Designing an antibody against a molybdopterin synthase sulfur carrier subunit

The target is the molybdopterin synthase sulfur carrier subunit from Bacteroidota: MKVCVKYFGMIAESAGKIEEVLELEQGLSIKELKDQQLKKYQIRDAESVQIAVNQNLDNEVELKDGDEVAFLPPFAGG

The starting antibody Fv, with each chain numbered sequentially: VH: QVQLQQPGSELVRPGASVKLSCKASGYDFTDTWLHWVKQRPGQGLEWIGNIFVSLALKNYNEKFKRKATLTVDTSSNTAYMELSSLTSEDSAVYFCTVEALKYWGQGTSVTVSS VL: DVVMTQTPLSLPVSLGDQASISCRSSQSLDDSDGNTGLHWYLQKPGQSPKLLIYKVSNRESGVPDRFSGSGSGTDFTLKISRVEAEDLGVYFCSQTYKNTRTFGGGTKLEIK

Co-folded model of the target and the binder:
Amino acid sequence: MKVCVKYFGMIAESAGKIEEVLELEQGLSIKELKDQQLKKYQIRDAESVQIAVNQNLDNEVELKDGDEVAFLPPFAGG
Amino acid sequence: QVQLQQPGSELVRPGASVKLSCKASGYDFTDTWLHWVKQRPGQGLEWIGNIFVSLALKNYNEKFKRKATLTVDTSSNTAYMELSSLTSEDSAVYFCTVEALKYWGQGTSVTVSS
Amino acid sequence: DVVMTQTPLSLPVSLGDQASISCRSSQSLDDSDGNTGLHWYLQKPGQSPKLLIYKVSNRESGVPDRFSGSGSGTDFTLKISRVEAEDLGVYFCSQTYKNTRTFGGGTKLEIK
């Protein structure tokens, strides 16, 4: 499945990009996607990064083909 | 540098609504979280919620989900909080704050009076 | 919800005294990344809160070195080595564990 990932604030600075399209295995969870991308770009304070899927902060929805996934900076930066 | 301008006071009637403003300058308003915090006189601080400005994405403290509505106007660099169905329990100072609660507005004193 | 408990509620001191303020959380604030979202604020009468210490022990720019923070897990302390008149006011701890926010009830630092 293909998803569009968008990065905001200091996450975009560390990733060196504001967005990318990823091809993911079917059934990859939102948590797994979060963990892999934050590790890939060496983002600190990873547990405080919030994820929105299709502009919704409720993460009980499974990822689907064509989803837009936003990585939002921590509330408590620093 | 970072500035958050809030009106000093609002006097409102019970059962009405009030829309509080927070005008931001001196930083990138669109790519950040803006928070609202309540303080009753002589009391502690309560986090109401926040909004991620560019996406208008909101988190609310459960206590305030039916009381507060957060919005933004990016063309004027202004965040808003509307408080509905006002009671005496809503009489407080309301702060906006940014940069992980580092920079604070001066607060708006809301008085709910019959 | 993470409950933050501050002690004491009132701390009368003489100028030049050492002061110590305790903040305890209802659950550990340590995350798996080694970050601890425990912060300290000072609020003077008629003013907004001002950040003093972030992430347990880091002084914010312009905060005098007589302020120090320590602790881990559920137990945290703010110390003032020599209290000055400008230090008087109400101190709050706050937590930011996993994007939640709660504050301690405050400690009023005041002259005897």
């Amino acid at each position: 499945m293909k998803v569009c990932v968008k990065y905001f604030g200091m996450i975009a600075e560390s990733a060196g990009k504001i967005e990318e399209v990823l091809e993911l295995e079917q059934g990859l969870s939102i948590k797994e996607l979060k963990d892999q991308q934050l590790k890939k770009y060496q983002i600190r304070d990873a547990e405080s990064v919030q994820i929105a899927v299709n502009q919704n902060l409720d993460n009980e929805v499974e990822l689907k083909d064509g989803d837009e996934v936003a990585f939002l900076p921590p509330f408590a930066g620093g | 540098q970072v500035q958050l301008q809030q009106p000093g006071s609002e006097l409102v009637r019970p059962g009405a609504s009030v829309k509080l403003s927070c005008k931001a300058s001196g930083y990138d308003f669109t790519d950040t979280w803006l928070h609202w915090v309540k303080q009753r006189p002589g009391q502690g601080l309560e986090w109401i919620g926040n909004i991620f400005v560019s996406l208008a994405l909101k988190n609310y403290n459960e206590k305030f989900k039916r009381k507060a509505t957060l919005t933004v106007d990016t063309s004027s660099n202004t965040a808003y909080m509307e408080l509905s169905s006002l009671t005496s329990e809503d009489s407080a100072v309301y702060f906006c704050t940014v940069e992980a609660l580092k920079y604070w507005g001066q607060g708006t004193s809301v008085t709910v009076s019959s | 919800d993470v409950v933050m408990t501050q002690t004491p509620l009132s701390l009368p001191v003489s100028l030049g005294d050492q002061a110590s303020i305790s903040c305890r959380s209802s659950q550990s604030l340590d995350d798996s990344d080694g970050n601890t979202g425990l912060h300290w604020y000072l609020q003077k009468p008629g003013q907004s809160p001002k950040l003093l210490i972030y992430k347990v022990s880091n002084r914010e720019s312009g905060v005098p070195d007589r302020f120090s923070g320590s602790g881990s897990g559920t137990d945290f302390t703010l110390k003032i080595s020599r209290v000055e008149a400008e230090d008087l006011g109400v101190y709050f701890c706050s937590q930011t564990y996993k994007n939640t926010r709660t504050f301690g009830g405050g400690t009023k630092l005041e002259i005897k």

All structures and binding outcomes here come from prediction, not measurement.

Problem: Trial 1 makes heavy N50F and S54L with light S32N and N99T. How does it compare with the starting design?

Solution: Predicted binding is greatly reduced. Originally, heavy Asn50 and light Asn99 lie against target Phe75, heavy Ser54 grazes target Phe8, and light Ser32 hydrogen-bonds to target Glu47. The variant cannot be placed reliably, so the cause stays open.

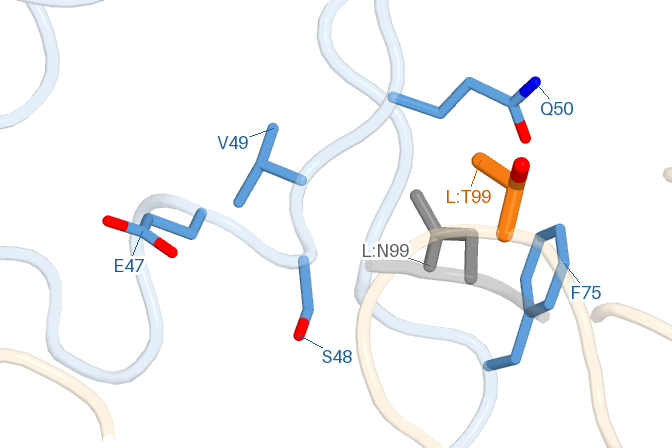
Light N99T, overlaid on the earlier pose near target Ser48 and Phe75, with the old side chain gray, the new orange and the target blue. Dashes in these pictures mark polar contacts in a single prediction; a bond that most other predictions lack is treated as absent in the text.

Problem: Trial 2 gives the starting design heavy A100K with light N35I and G37N. What happens?

Solution: It comes out ahead in the prediction and becomes the parent, the design that subsequent trials modify. Light Asn37 hydrogen-bonds to target Asp45 and Ser48, where glycine made no lasting contact, and light Ile35 rests against target Arg44 and Asp45. Heavy Lys100 keeps alanine's contact with target Gly77 but loses Ala76. The added light-chain contacts may explain the gain, though no substitution is tested alone.

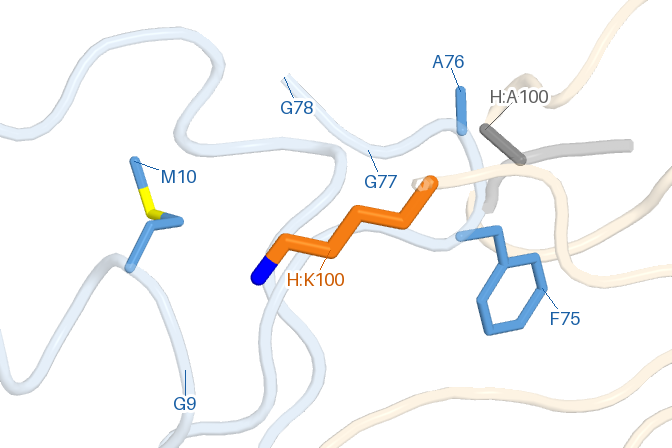
Heavy A100K near target Ala76 and Gly77.

Problem: What follows in trial 3 from heavy L57D and E99Q with light H39R and Y97F?

Solution: The variant falls far behind in the prediction. It has no dependable pose to inspect. Heavy Leu57 lay against target Gln55 and Leu57, a partly greasy spot that may suit aspartate poorly, while the other three residues only brushed the target.

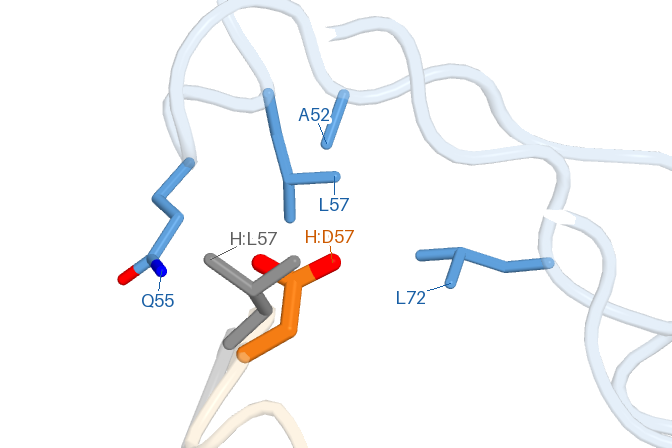
Heavy L57D, overlaid on the earlier pose near target Gln55 and Leu57.

Problem: Trial 4 combines heavy D31N, N59L and E99A with light N99D. How does it fare?

Solution: Expected affinity drops sharply, and the pose is again uncertain. Leucine cannot make heavy Asn59's hydrogen bond to target Gln50, and light Asp99 would put charge beside target Phe75. Either could contribute.

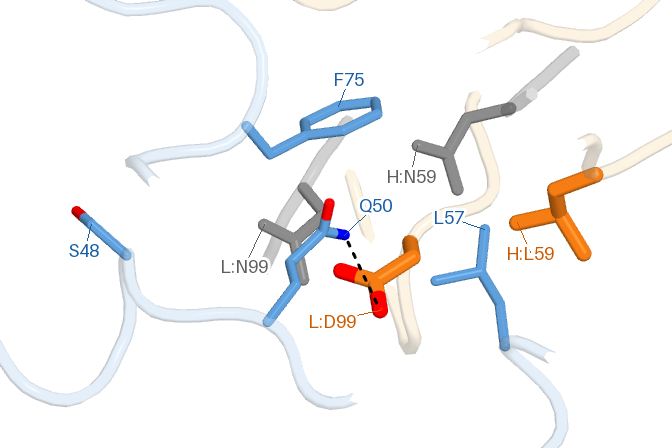
Light N99D and heavy N59L near target Gln50 and Phe75.

Problem: Trial 5 makes only light R101V, in CDR-L3. What does it do?

Solution: Predicted binding is improved, and Val101 is carried forward. The parent's arginine has no stable target contact, whereas valine sits against target Phe75, which heavy Lys100 now also reaches. A compact nonpolar side chain probably suits this aromatic ring better than a long, charged one.

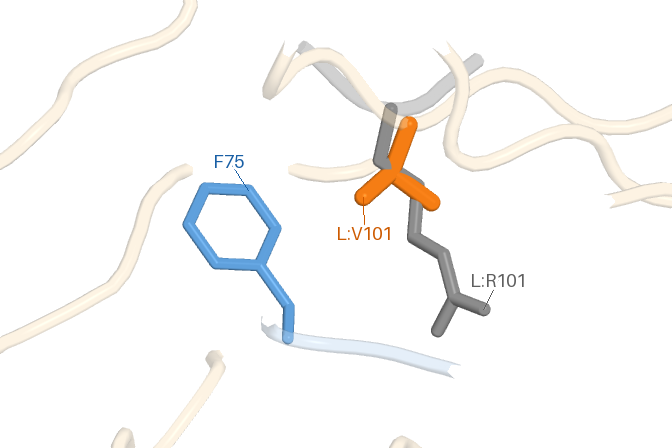
Light R101V beside target Phe75.

Problem: How does trial 6, with heavy L57I and light N37D and T100I, compare with the parent?

Solution: It is expected to reduce affinity greatly. Both isoleucines keep their predecessors' contacts, but light Asp37 loses the hydrogen bond to target Asp45. Replacing an amide donor with a negative charge beside another acid is the likeliest cause.

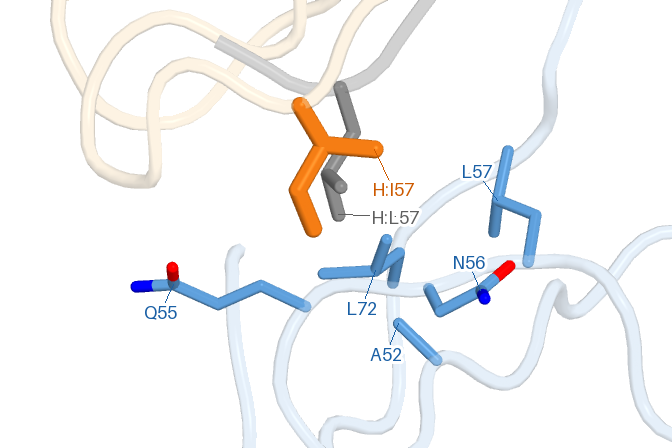
Heavy L57I near target Gln55 and Leu57.

Problem: Trial 7 introduces heavy K100R with light D33P and Y54F. What is the result?

Solution: Predicted binding is much reduced. Heavy Arg100 adds hydrogen bonds to the target backbone at Gly77 and Gly78, and light Phe54 still meets target Gly78. However, light Pro33 gives up aspartate's bonds to the backbone of target Asp45 and Ala46, and heavy Asn59 releases target Gln50. These losses apparently outweigh the gains.

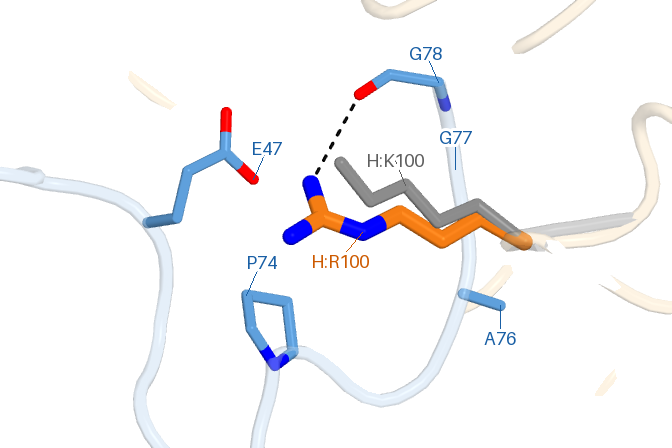
Heavy K100R near target Gly77 and Gly78, with the old binder overlaid on the new pose.

Problem: Where does trial 8 land with heavy L57V and light Y54N, Y97R and V101F?

Solution: It lands far behind in the prediction. Heavy Val57 adds contacts with target Ala52 and Leu72, and light Phe101 stays on target Phe75. But light Asn54 leaves target Gly78, and both light Arg97 and the nearby Ser32 lose hydrogen bonds to target Glu47, plausibly loosening the light chain's hold.

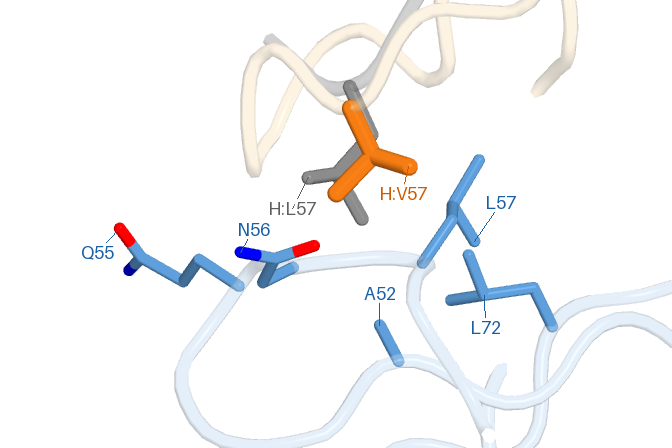
Heavy L57V among target Ala52, Gln55, Leu57 and Leu72.

Problem: Trial 9 tests heavy L57A and L101M with light D31N. Does anything change?

Solution: Predicted binding is essentially unchanged, so the parent stays. Light Asn31 replaces an acid close to target Asp45 and Glu47 with a hydrogen bond to Asp45. The shorter heavy Ala57 loses target Gln55, perhaps offsetting that gain. Heavy Met101, like leucine, only skims target Phe75.

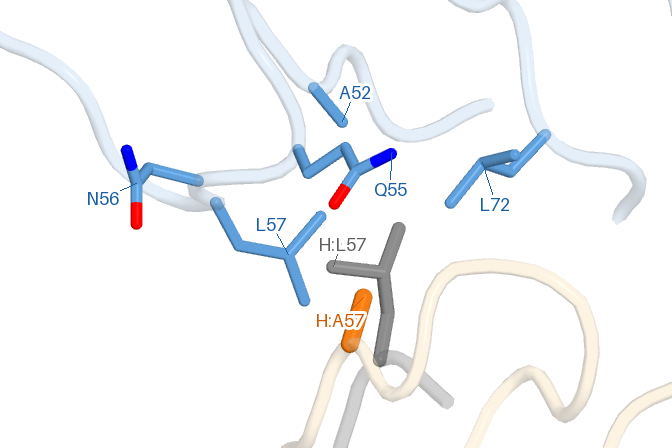
Heavy L57A near target Gln55 and Leu57.

Problem: What comes of heavy F52Y with light D33E and Y97H in trial 10?

Solution: The prediction puts it about level with the parent, which stays. Heavy Tyr52 retains the aromatic contact with target Phe8, Leu72 and Pro73, and light Glu33 retains the backbone bonds to target Asp45 and Ala46. Light His97 drops tyrosine's bond to target Glu47, suggesting that bond is dispensable.

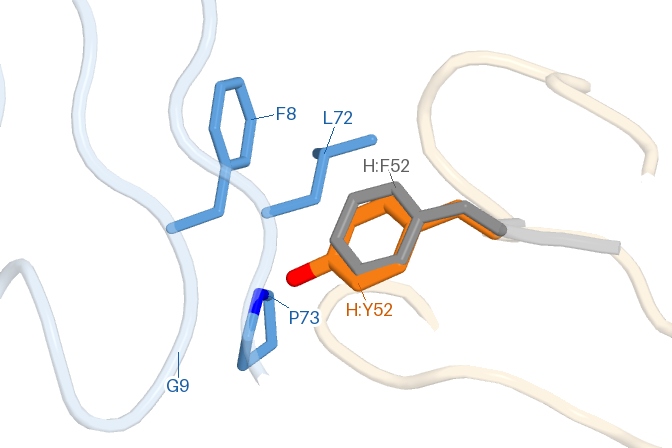
Heavy F52Y beside target Phe8, Leu72 and Pro73.

Problem: Trial 11 joins heavy T32D and L101M with light D31N and Y97I. How does it compare?

Solution: This set is expected to enhance affinity and forms the new parent. Light Asn31 again trades likely repulsion for a hydrogen bond to target Asp45, and heavy Met101 now rests on target Ala76. Neither heavy Asp32 nor light Ile97 holds a target contact. Unlike trial 9, this one keeps heavy Leu57, but the credit cannot be assigned to one position.

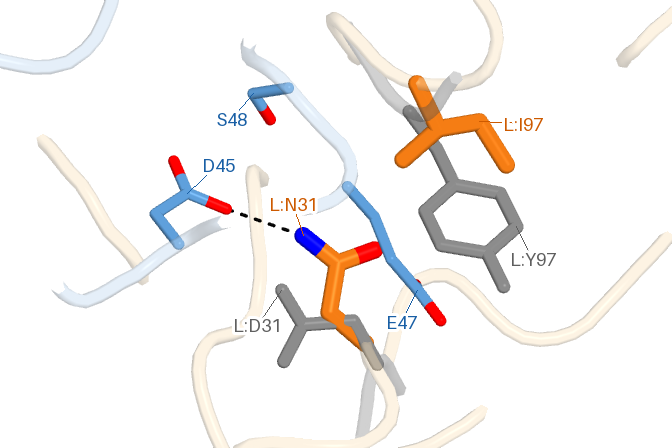
Light D31N and Y97I near target Asp45 and Glu47.

Problem: Trial 12 makes heavy S54A alone, in CDR-H2. What is the effect?

Solution: Predicted binding is improved, and Ala54 joins the parent. Alanine, like serine, only grazes target Phe8. Elsewhere, heavy Asp31 gains a bond to the target Gly9 backbone while other contacts come and go, so the contacts offer no clear explanation.

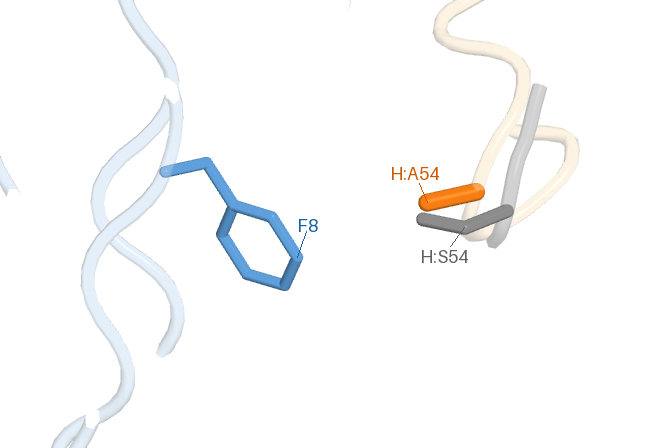
Heavy S54A near target Phe8.

Problem: How does trial 13 fare with heavy D31F, W33A and F52W and light Y54F?

Solution: It comes out far behind in the prediction. Heavy Trp33 covered target Gln50, Leu72 and Phe75 and bonded to the Pro73 backbone, and alanine does none of this. Heavy Phe31 reaches target Phe8 and heavy Trp52 reaches Phe75, but they probably cannot replace the lost indole. Light Phe54 keeps tyrosine's contacts.

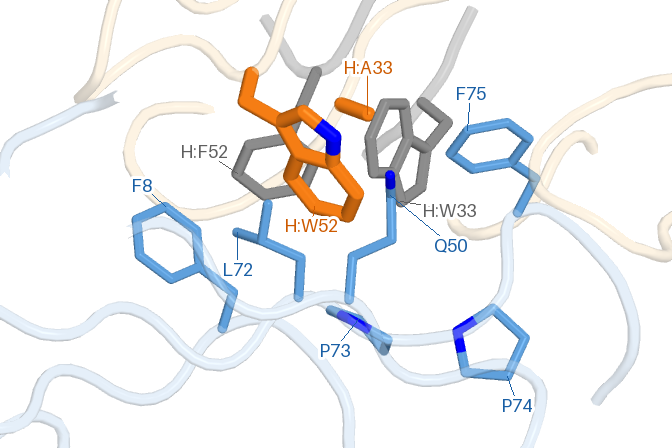
Heavy F52W and W33A near target Leu72, Pro73 and Phe75.

Problem: What does light T100H do on its own in trial 14?

Solution: Predicted binding is about the same, and the parent stays. Both side chains make only glancing contact with target Phe75, so this position seems peripheral.

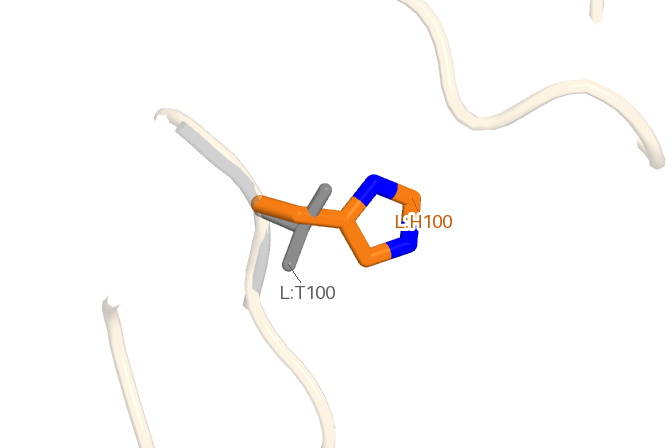
Light T100H, with no target residue close enough to draw.

Problem: Trial 15 alters CDR-H2 with heavy F52Y, L55P and L57F. What happens?

Solution: Expected affinity falls steeply. Heavy Tyr52 adds a bond to the target Gly9 backbone, Pro55 still meets target Phe8, and Phe57 extends to target Ala52 and Leu72. These contacts do not explain the loss, though proline or the bulkier Phe57 might strain the loop.

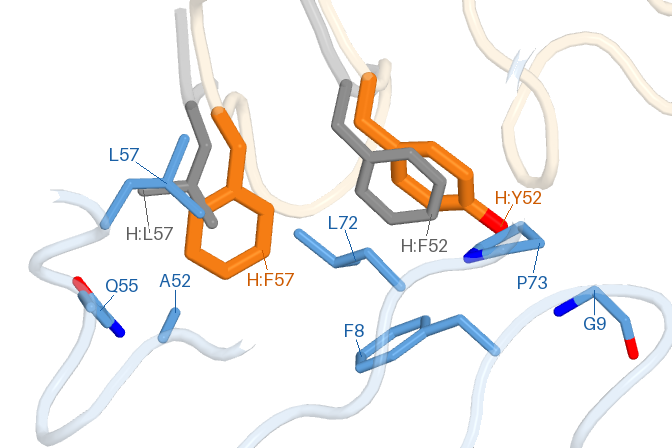
Heavy L57F and F52Y near target Phe8, Gly9, Ala52 and Leu72.

Problem: Trial 16 makes the single substitution light S32D. What follows?

Solution: Predicted binding is roughly unchanged, and the parent is kept. Aspartate loses serine's side-chain bond to target Glu47 and brings a like charge close. Its backbone bond to Glu47 survives, which may be the more important one.

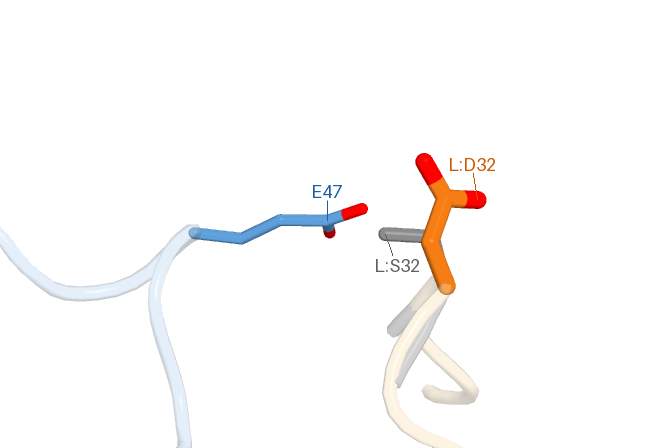
Light S32D beside target Glu47.

Problem: What results from light S32Y, N37Y and K55N in trial 17?

Solution: Predicted binding is greatly reduced. The antibody shifts, and light Tyr32 leaves target Glu47 for target Lys31 and Lys34. Light Tyr37 loses the bonds to target Asp45 and Ser48, and light Asn55 loses lysine's salt bridge to Asp45. Together these probably undo the grip on the target's acidic stretch.

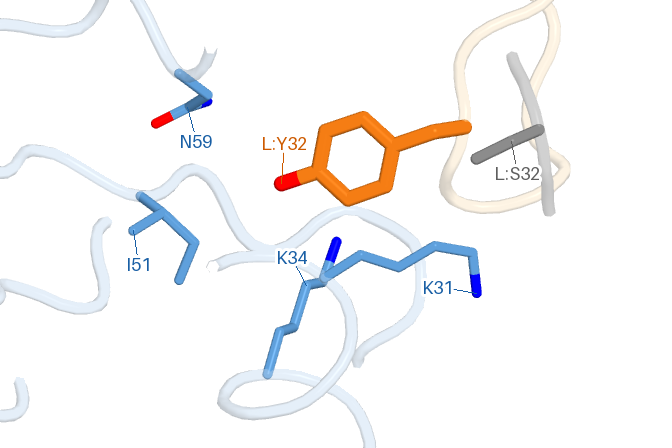
Light S32Y near target Lys31 and Lys34, with the old binder overlaid on the new pose.

The best design overall comes from trial 12 and is far ahead of the start in the prediction, with a confidently modelled interface. It carries heavy T32D, S54A, A100K and L101M and light D31N, N35I, G37N, Y97I and R101V.

Its sequence is: VH: QVQLQQPGSELVRPGASVKLSCKASGYDFTDDWLHWVKQRPGQGLEWIGNIFVALALKNYNEKFKRKATLTVDTSSNTAYMELSSLTSEDSAVYFCTVEKMKYWGQGTSVTVSS VL: DVVMTQTPLSLPVSLGDQASISCRSSQSLDNSDGITNLHWYLQKPGQSPKLLIYKVSNRESGVPDRFSGSGSGTDFTLKISRVEAEDLGVYFCSQTIKNTVTFGGGTKLEIK

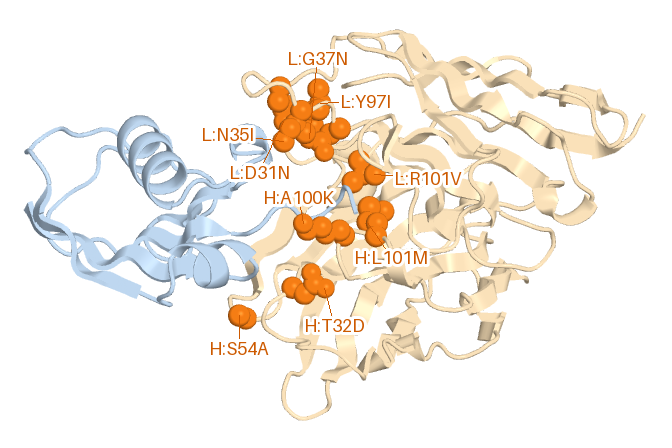
The final complex, with the target pale blue, the binder pale orange and the side chains that differ from the start as orange spheres.

The predictions favor aromatic and nonpolar cover for target Phe8, Leu72 and Phe75: tryptophan at heavy 33, phenylalanine or tyrosine at heavy 52, and valine at light 101. Heavy Leu57 and Asn59 hold target Leu57 and Gln50, while heavy Lys100 and Met101 and light Tyr54 line the target's tail. A small alanine is favored at heavy 54.

Around target Asp45, Glu47 and Ser48, the predictions favor hydrogen-bond donors and a positive charge: asparagine at light 31 and 37, and lysine at light 55. Light Ile35 covers target Arg44, and an acid at light 33 can bond to the neighboring target backbone.

They argue against shrinking heavy Trp33, placing proline at light 33, or putting an acid or bulky ring at light 37, although each was tried only alongside other substitutions. Extra contacts alone do not ensure better predicted binding.